The target is a VOC domain-containing protein from Pseudomonadota, possibly a single domain of it. Its binding site is mostly helical, with small nonpolar side chains lying among charged ones.

Target sequence: MISHTFLGTNAPDRAAAFYAPIMDALGWRRRHSETSTHLVIWNPAATTRPLFVLGWPFDGEAADPGNGGMVALLASDRATVDRVHEIAIAGGARCEGKPGLRPRYHANYYGAYFRDLDGNKLCIVCHQPAEHA

Starting minibinder, 94 residues: GVTITVPLEKLREEAVKLDLPGVRLTDADGRELKPVLAIALYREKEDLPADRRLLEVYAAYLDPKDGRYQGVKAEVVVPADAKTVTAEARSLFS

Predicted complex (target, then binder):
Amino acid sequence: MISHTFLGTNAPDRAAAFYAPIMDALGWRRRHSETSTHLVIWNPAATTRPLFVLGWPFDGEAADPGNGGMVALLASDRATVDRVHEIAIAGGARCEGKPGLRPRYHANYYGAYFRDLDGNKLCIVCHQPAEHA
Amino acid sequence: GVTITVPLEKLREEAVKLDLPGVRLTDADGRELKPVLAIALYREKEDLPADRRLLEVYAAYLDPKDGRYQGVKAEVVVPADAKTVTAEARSLFS
């Protein structure tokens, strides 16, 4: 299990506003920390880990997404992948791949990709077959 | 709680960033809140009549008490021909 992920931002309040509807749609809750009030933190509603953390880089320098880094978040169904990608784009994200199957990974890999307002790459992915009506 | 009012004639079936002058947020004391972002989308729901749609609205605002961003969400069933909607919203930040 991953303990937490950290993504850098030089505008934590703006990043929090961008991610809030995304994390709500994924079933994550905003976490308040009395000891880390400078960080923006979510965890899944059902568990205390993993944490999704945004903050100023530790060294105080400009945030840099790096080349090849990505955080992938699980969605419960394909409709949630679609919904989160639409929310992200409306919030100002850059599209890096519309929702769709990527069978080179496996038959049910349904993913969408975007870069947040700080250039960090995100994937939203469902590994389940299409939902029956 | 926070009350959100949004215009509906600018909405599409995809998620859309709302034009902020058209968005009104009001706290429980009747104070106007300053929106900094608002996103709306219609969602399909199987049990709805054909002339109804489920609307989801997300908004972020600057809390005048501390200058910090807050986030809220409302879900409301609206007539397909509605011009505006007002709904109570829940906090996404607390």

All structures here are computed, and every verdict on binding comes from prediction rather than measurement. Each variant is compared with its parent, the best design so far. Replaced residues belong to the binder, and the residues they touch belong to the target.

The first variant is Glu56Trp/Leu92Ile. Glu56, on a strand, forms a salt bridge with Arg83, while loop residue Leu92 rests against Ala20 and Asp24. The variant ranks far lower and cannot be placed reliably on the target. Losing the charge pair is a plausible cause, although isoleucine's different branching may contribute.

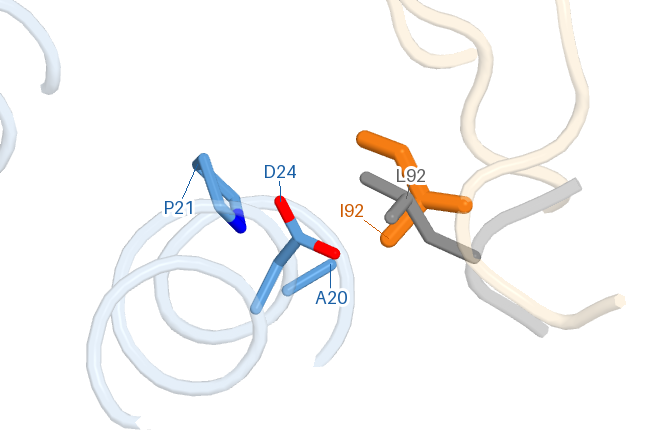
Leu92Ile, with the old side chain gray, the new one orange, and target Ala20, Pro21 and Asp24 blue. Each close-up shows one of several predicted models, with close polar atoms joined by dashes; some don't hold up in repeat predictions, and the text doesn't count them.

Ile39Val/Glu56Arg/Tyr58Phe/Lys73Tyr alters four strand residues. Ile39 touches Ala90, Glu56 pairs with Arg83, and Lys73 pairs with Asp24. Tyr58 lies against Pro21 and Ile87 and hydrogen-bonds to Arg83. This combination ranks far worse, with no dependable binding mode. It probably sacrifices too many polar interactions, while setting a positive charge beside Arg83.

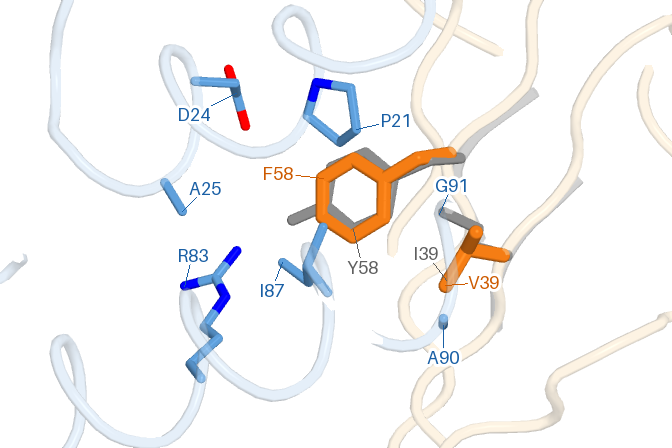
Tyr58Phe and Ile39Val with target Pro21, Arg83, Ile87 and Ala90.

In Glu14His/Lys17Glu/Leu41Ile/Phe93Pro, the original Glu14 and Lys17 graze Glu86 and Ala90, respectively. Leu41 meets Ile87, and loop residue Phe93 covers Ala16 and Ala20. The variant ranks much lower, and its contacts are uncertain. Poorer nonpolar packing may be responsible.

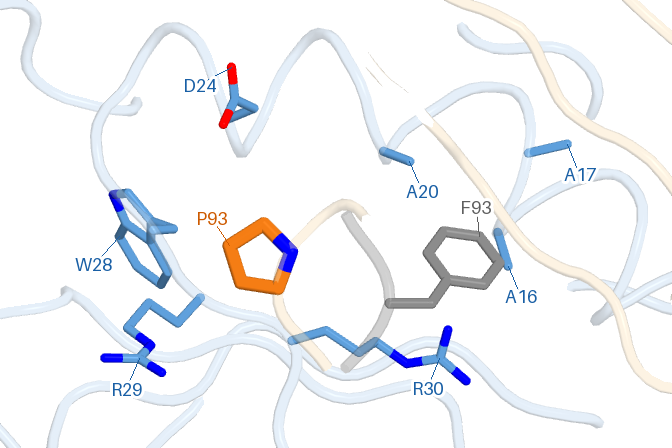
Phe93Pro near target Ala16, Ala17 and Ala20.

Ile4Leu/Ala15Ser/Lys34Asp/Leu37Lys changes two residues without steady contacts, plus Ala15, which touches Glu86, and Leu37, which touches Ala17. It ranks far below the parent and finds no convincing placement. Lysine seems a poor partner for the methyl group of target Ala17.

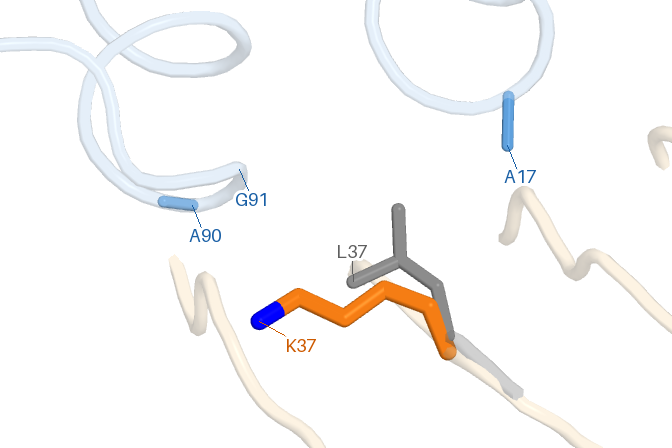
Leu37Lys with target Ala17, Ala90 and Gly91.

Lys17Met/Leu41Gln replaces the strand residues that brush Ala90 and lean on Ile87. The pair ranks far worse, leaving the complex ill defined. Leu41 has the firmer contact, so putting a polar amide there is the likelier problem.

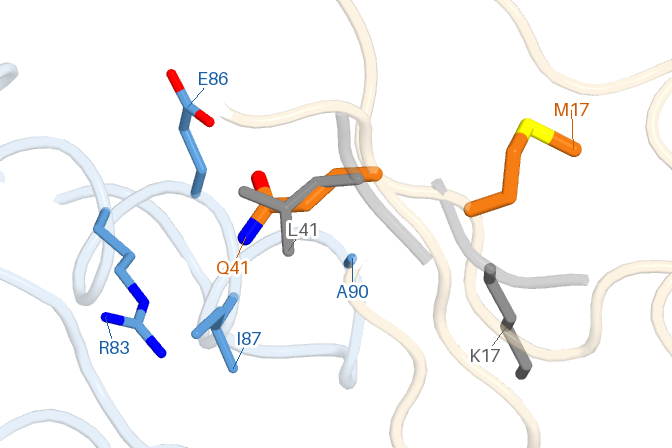
Leu41Gln and Lys17Met with target Arg83, Ile87 and Ala90.

Ile39Arg/Leu41Val/Glu56Asp/Leu92Met involves the packing against Ala90, Ile87 and Ala20, and the salt bridge to Arg83. It ranks much lower, without a trustworthy structure. Arginine brings charge to a nonpolar contact, and the shorter valine and aspartate may fail to reach their partners.

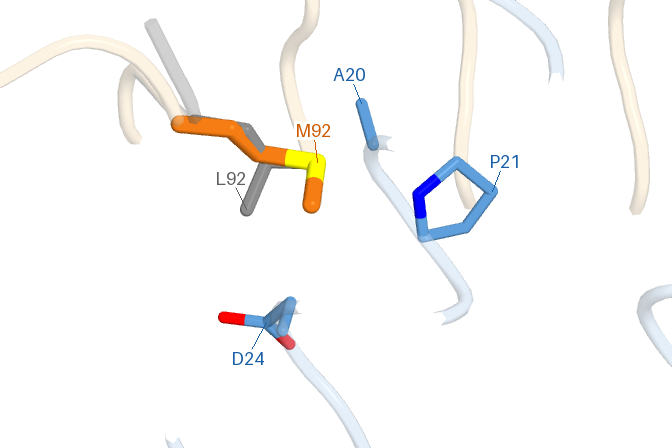
Leu92Met beside target Ala20, Pro21 and Asp24.

Next comes Ala15Val/Arg43Trp/Arg90Phe/Phe93His. Ala15 touches Glu86, Arg43 lies against the similarly charged Arg83, Arg90 pairs with Asp24, and Phe93 covers Ala16 and Ala20. The variant ranks far worse, and its position is unresolved. Any relief from charge repulsion may be outweighed by added bulk or the lost salt bridge.

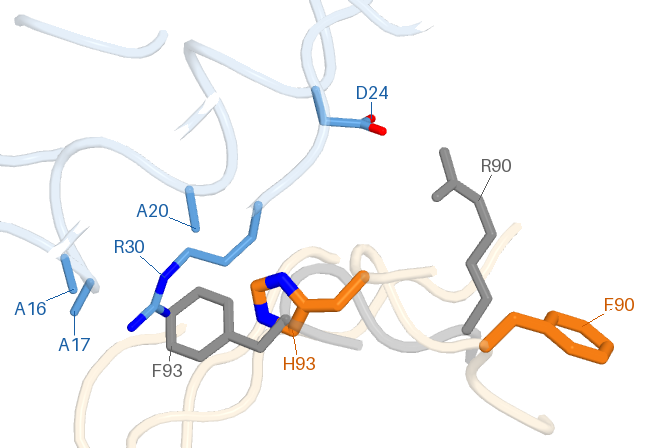
Phe93His and Arg90Phe with target Ala16, Ala20 and Asp24.

Glu14Pro/Lys17Arg/Gly22Lys/Tyr69Asp changes the residues grazing Glu86 and Ala90, a loop glycine with no steady contact, and Tyr69, which extends from a strand onto Asp13 and Ala17. This variant ranks higher and becomes the parent. Asp69 touches Ala16 and forms a salt bridge with Arg30, despite lying near the negative Asp13. Pro14 settles against Glu86, and Arg17 against Ala90. Elsewhere, binder Tyr58 leaves Ile87 and hydrogen-bonds to Asp24, and binder Phe93 now lies against Arg30 and His32. Both the charge pair and the firmer packing could help, but neither is tested alone.

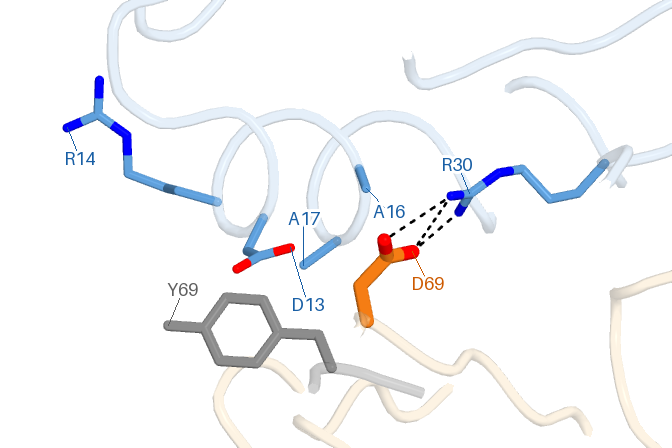
Tyr69Asp among target Asp13, Ala16, Ala17 and Arg30.

Val16Asn/Ile39Tyr replaces two strand residues facing Ala90, which Val16 only skims. The result ranks far lower, with no reliable placement. Tyrosine may be too large for the space isoleucine fills.

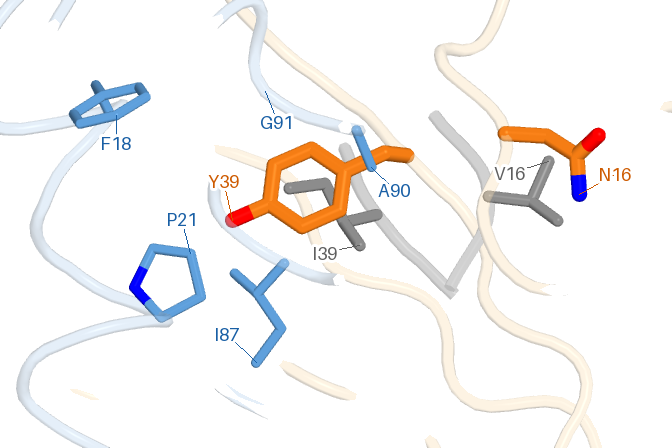
Ile39Tyr and Val16Asn with target Phe18, Ile87 and Ala90.

In Ala15Ser/Ala60Val/Lys73Tyr/Phe93Ser, the outgoing alanines touch Glu86 and Ala17, Lys73 pairs with Asp24, and Phe93 meets Arg30 and His32. The variant ranks far worse. Val60 still touches Ala17 and Ser93 keeps Arg30, but Ser15 scarcely reaches Glu86 and Tyr73 only brushes Arg83. Target Asp24 loses both that salt bridge and its hydrogen bond from binder Tyr58, which likely explains part of the decline.

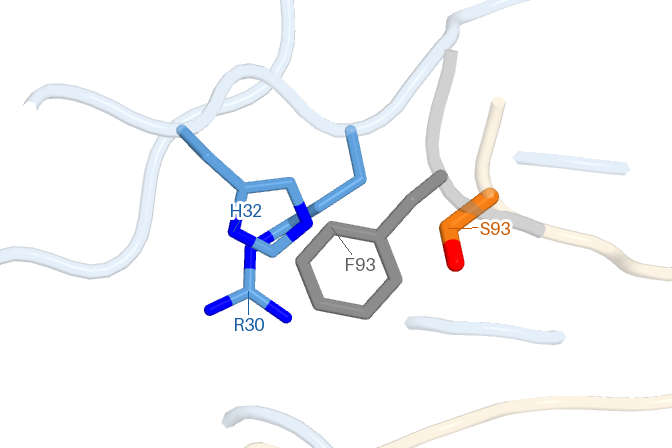
Phe93Ser beside target Arg30 and His32.

Pro14Glu/Arg17Tyr/Leu62Lys/Phe93Ser changes residues resting on Glu86, Ala90, Asp13 and the Arg30 region, respectively. It ranks much lower, and no clear binding mode emerges. Glutamate may repel target Glu86, while serine gives up an aromatic surface.

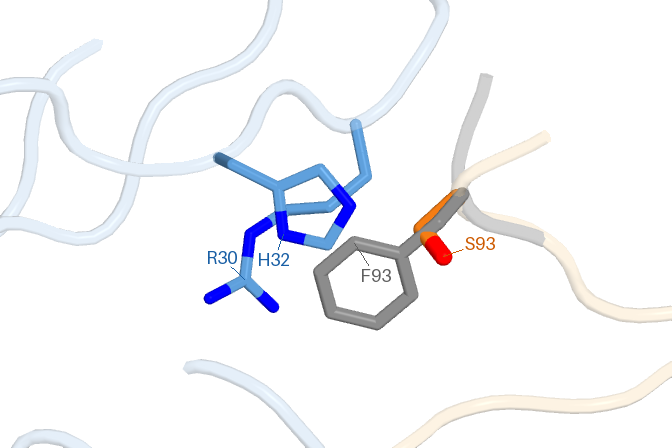
Phe93Ser with target Arg30 and His32.

Pro14Glu/Val16Pro/Leu41Gly/Leu62Lys again alters the contacts with Glu86 and Asp13, along with Val16 near Ala90 and Leu41 against Arg83 and Ile87. This variant ranks far worse and has no credible placement. Proline and glycine both tend to destabilize strands, so the binder's sheet may suffer along with its interface.

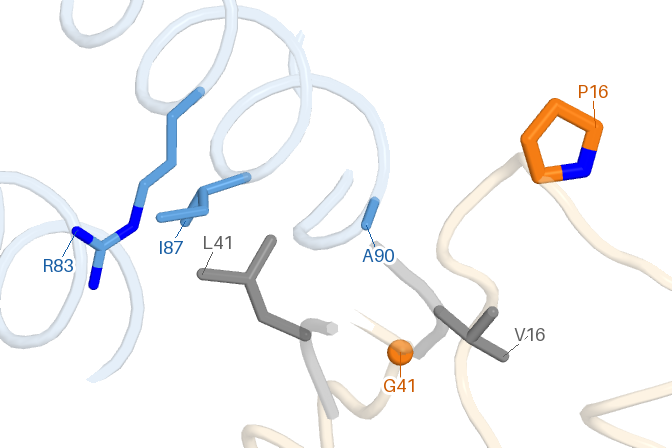
Leu41Gly and Val16Pro with target Arg83, Ile87 and Ala90.

Ala60Trp/Ser94Glu replaces the alanine facing Ala17 and the terminal serine, which touches Arg29 and shares a backbone hydrogen bond with Arg30. The pair ranks far lower, with its contacts undetermined. Glutamate could in principle keep a backbone bond, so crowding by tryptophan is the stronger suspect.

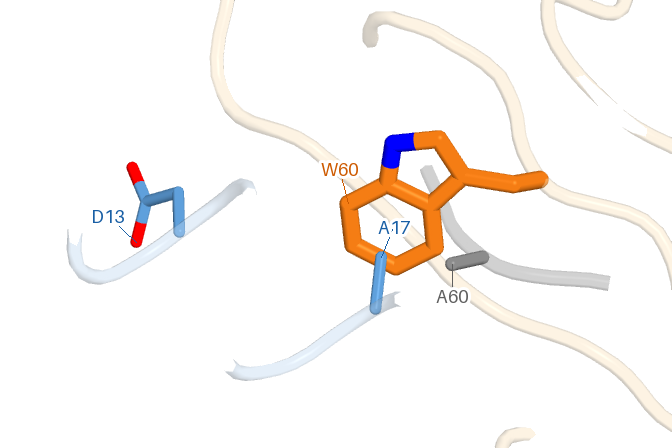
Ala60Trp near target Asp13 and Ala17.

Glu44Pro/Phe93Tyr changes two loop residues. Glu44 has no steady partner, while Phe93 lies against Arg30 and His32. The variant ranks better, and both replacements are carried forward. Tyr93 keeps the same partners. Binder Tyr58 regains Ile87 but loses its hydrogen bond to Asp24, and binder Leu41 leaves Ile87. These contacts do not readily explain the gain.

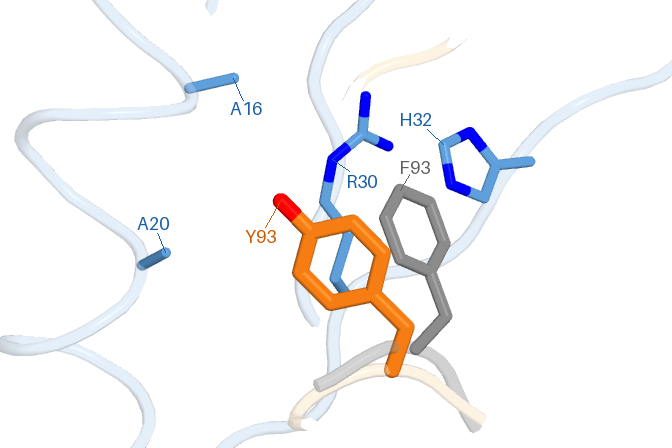
Phe93Tyr with target Ala16, Ala20, Arg30 and His32.

In Val16Ile/Leu37Ser/Leu41Trp/Gln70Ser, the two leucines rest on Ala17 and Arg83, while Val16 and Gln70 graze Ala90 and His32. The variant ranks much worse and cannot be positioned with confidence. Shrinking one leucine and enlarging another on the same strand probably spoils the fit.

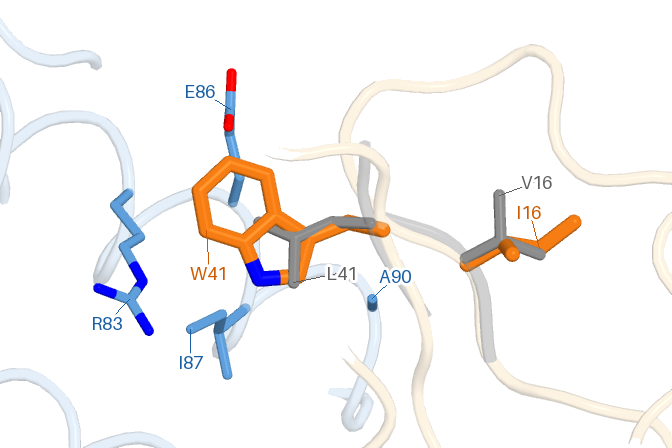
Leu41Trp and Val16Ile with target Arg83, Ile87 and Ala90.

Ile4Val/Leu37Lys combines a conservative change away from the interface with replacement of the leucine on Ala17. It ranks far below the parent. The binder adopts a different placement, with Lys37 against Trp56 and Val4 still lacking a steady contact. This suggests that the original arrangement depends on nonpolar packing at binder position 37.

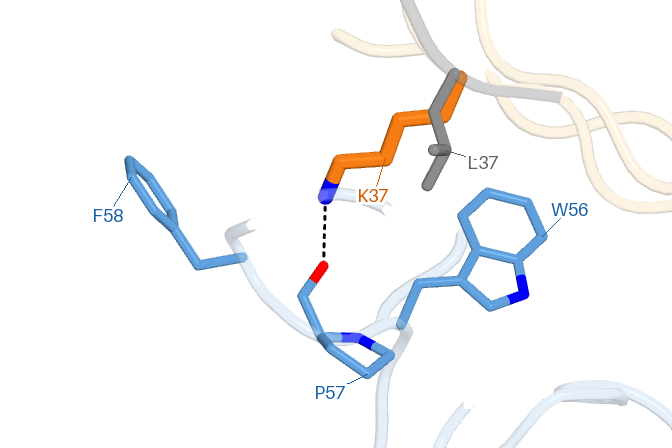
Leu37Lys with target Trp56, Pro57 and Phe58.

Pro14Ala/Leu37Asn/Arg68Leu/Ser94Tyr follows. Pro14 touches Glu86, Leu37 touches Ala17, Arg68 hydrogen-bonds to His32, and Ser94 now only skims Arg29 and Arg30. The variant ranks lower. Tyr94 gains packing and hydrogen bonds along Arg29 to His32 and with Asn43, and Asn37 bonds to the backbone of Ala17. Ala14 and Leu68, however, make only glancing contacts. The new bonds apparently fail to repay what is lost.

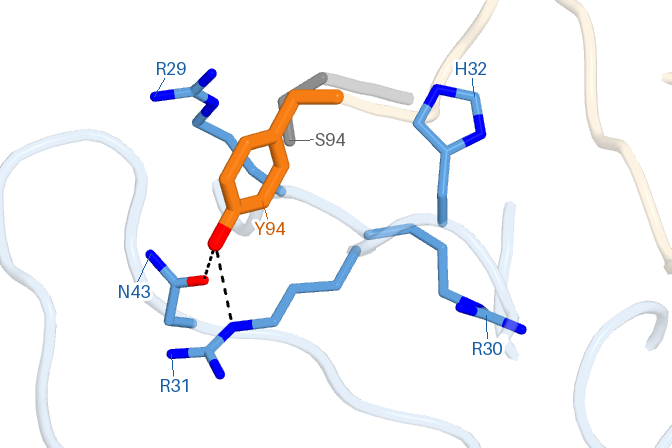
Ser94Tyr with target Arg29, Arg30, Arg31, His32 and Asn43.

In Ala50Asp/Leu62Ala/Asp69Glu/Gly71Thr, the original Ala50 and Gly71 lack steady contacts, Leu62 touches Asp13, and Asp69 pairs with Arg30 while lying close to Asp13. This variant ranks higher and becomes the parent. Glu69 keeps the salt bridge, lies against Asp13, Ala16 and Ala17, and makes a backbone hydrogen bond with Asp13. Thr71 reaches Ala20, whereas Asp50 and Ala62 have no steady partners. Binder Tyr58 and Tyr93 gain hydrogen bonds to Asp24 and Arg30, respectively. The longer acid may reach Arg30 more comfortably and threonine may fill a gap, but their contributions cannot be separated.

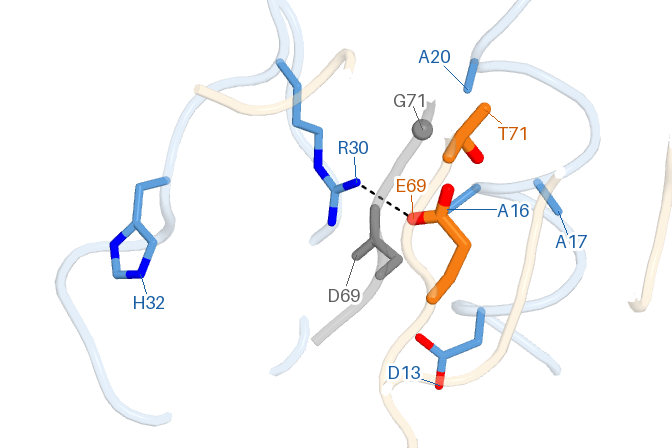
Asp69Glu and Gly71Thr with target Asp13, Ala16, Ala17, Ala20 and Arg30.

This design is the best overall, ranking far higher than the start, with a confidently predicted interface. It carries Glu14Pro/Lys17Arg/Gly22Lys/Glu44Pro/Ala50Asp/Leu62Ala/Tyr69Glu/Gly71Thr/Phe93Tyr.

Final sequence: GVTITVPLEKLREPAVRLDLPKVRLTDADGRELKPVLAIALYRPKEDLPDDRRLLEVYAAYADPKDGREQTVKAEVVVPADAKTVTAEARSLYS

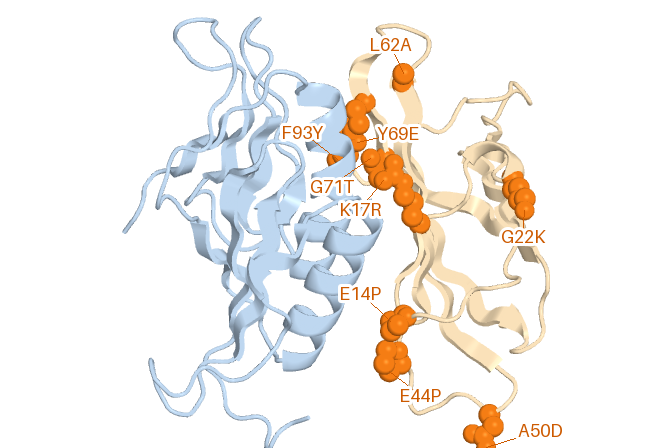
The final complex, with the target pale blue, the binder pale orange, and side chains that differ from the start as orange spheres.

The predictions favor a binder sheet whose small and medium nonpolar side chains fit the target's helices: Leu37 and Ala60 on Ala17, Ile39 on Ala90, and Ala15 and Leu41 around Ile87. Binder Thr71 and Leu92 cover Ala20, and Pro14 meets Glu86. Around this packing, the predictions favor complementary charges, with binder Glu56 facing Arg83, Lys73 facing Asp24, and Glu69 facing Arg30. Tyrosines at binder positions 58 and 93 supply both aromatic surface and hydrogen bonds.

Because the replacements come in groups, preferences at single positions remain inferences. With that caution, the predictions argue against polar residues at binder position 37, changes of size or shape at 39 and 41, extra bulk at 60, loss of the six-membered ring at 93, and removal of the charge pairs at 56 and 73.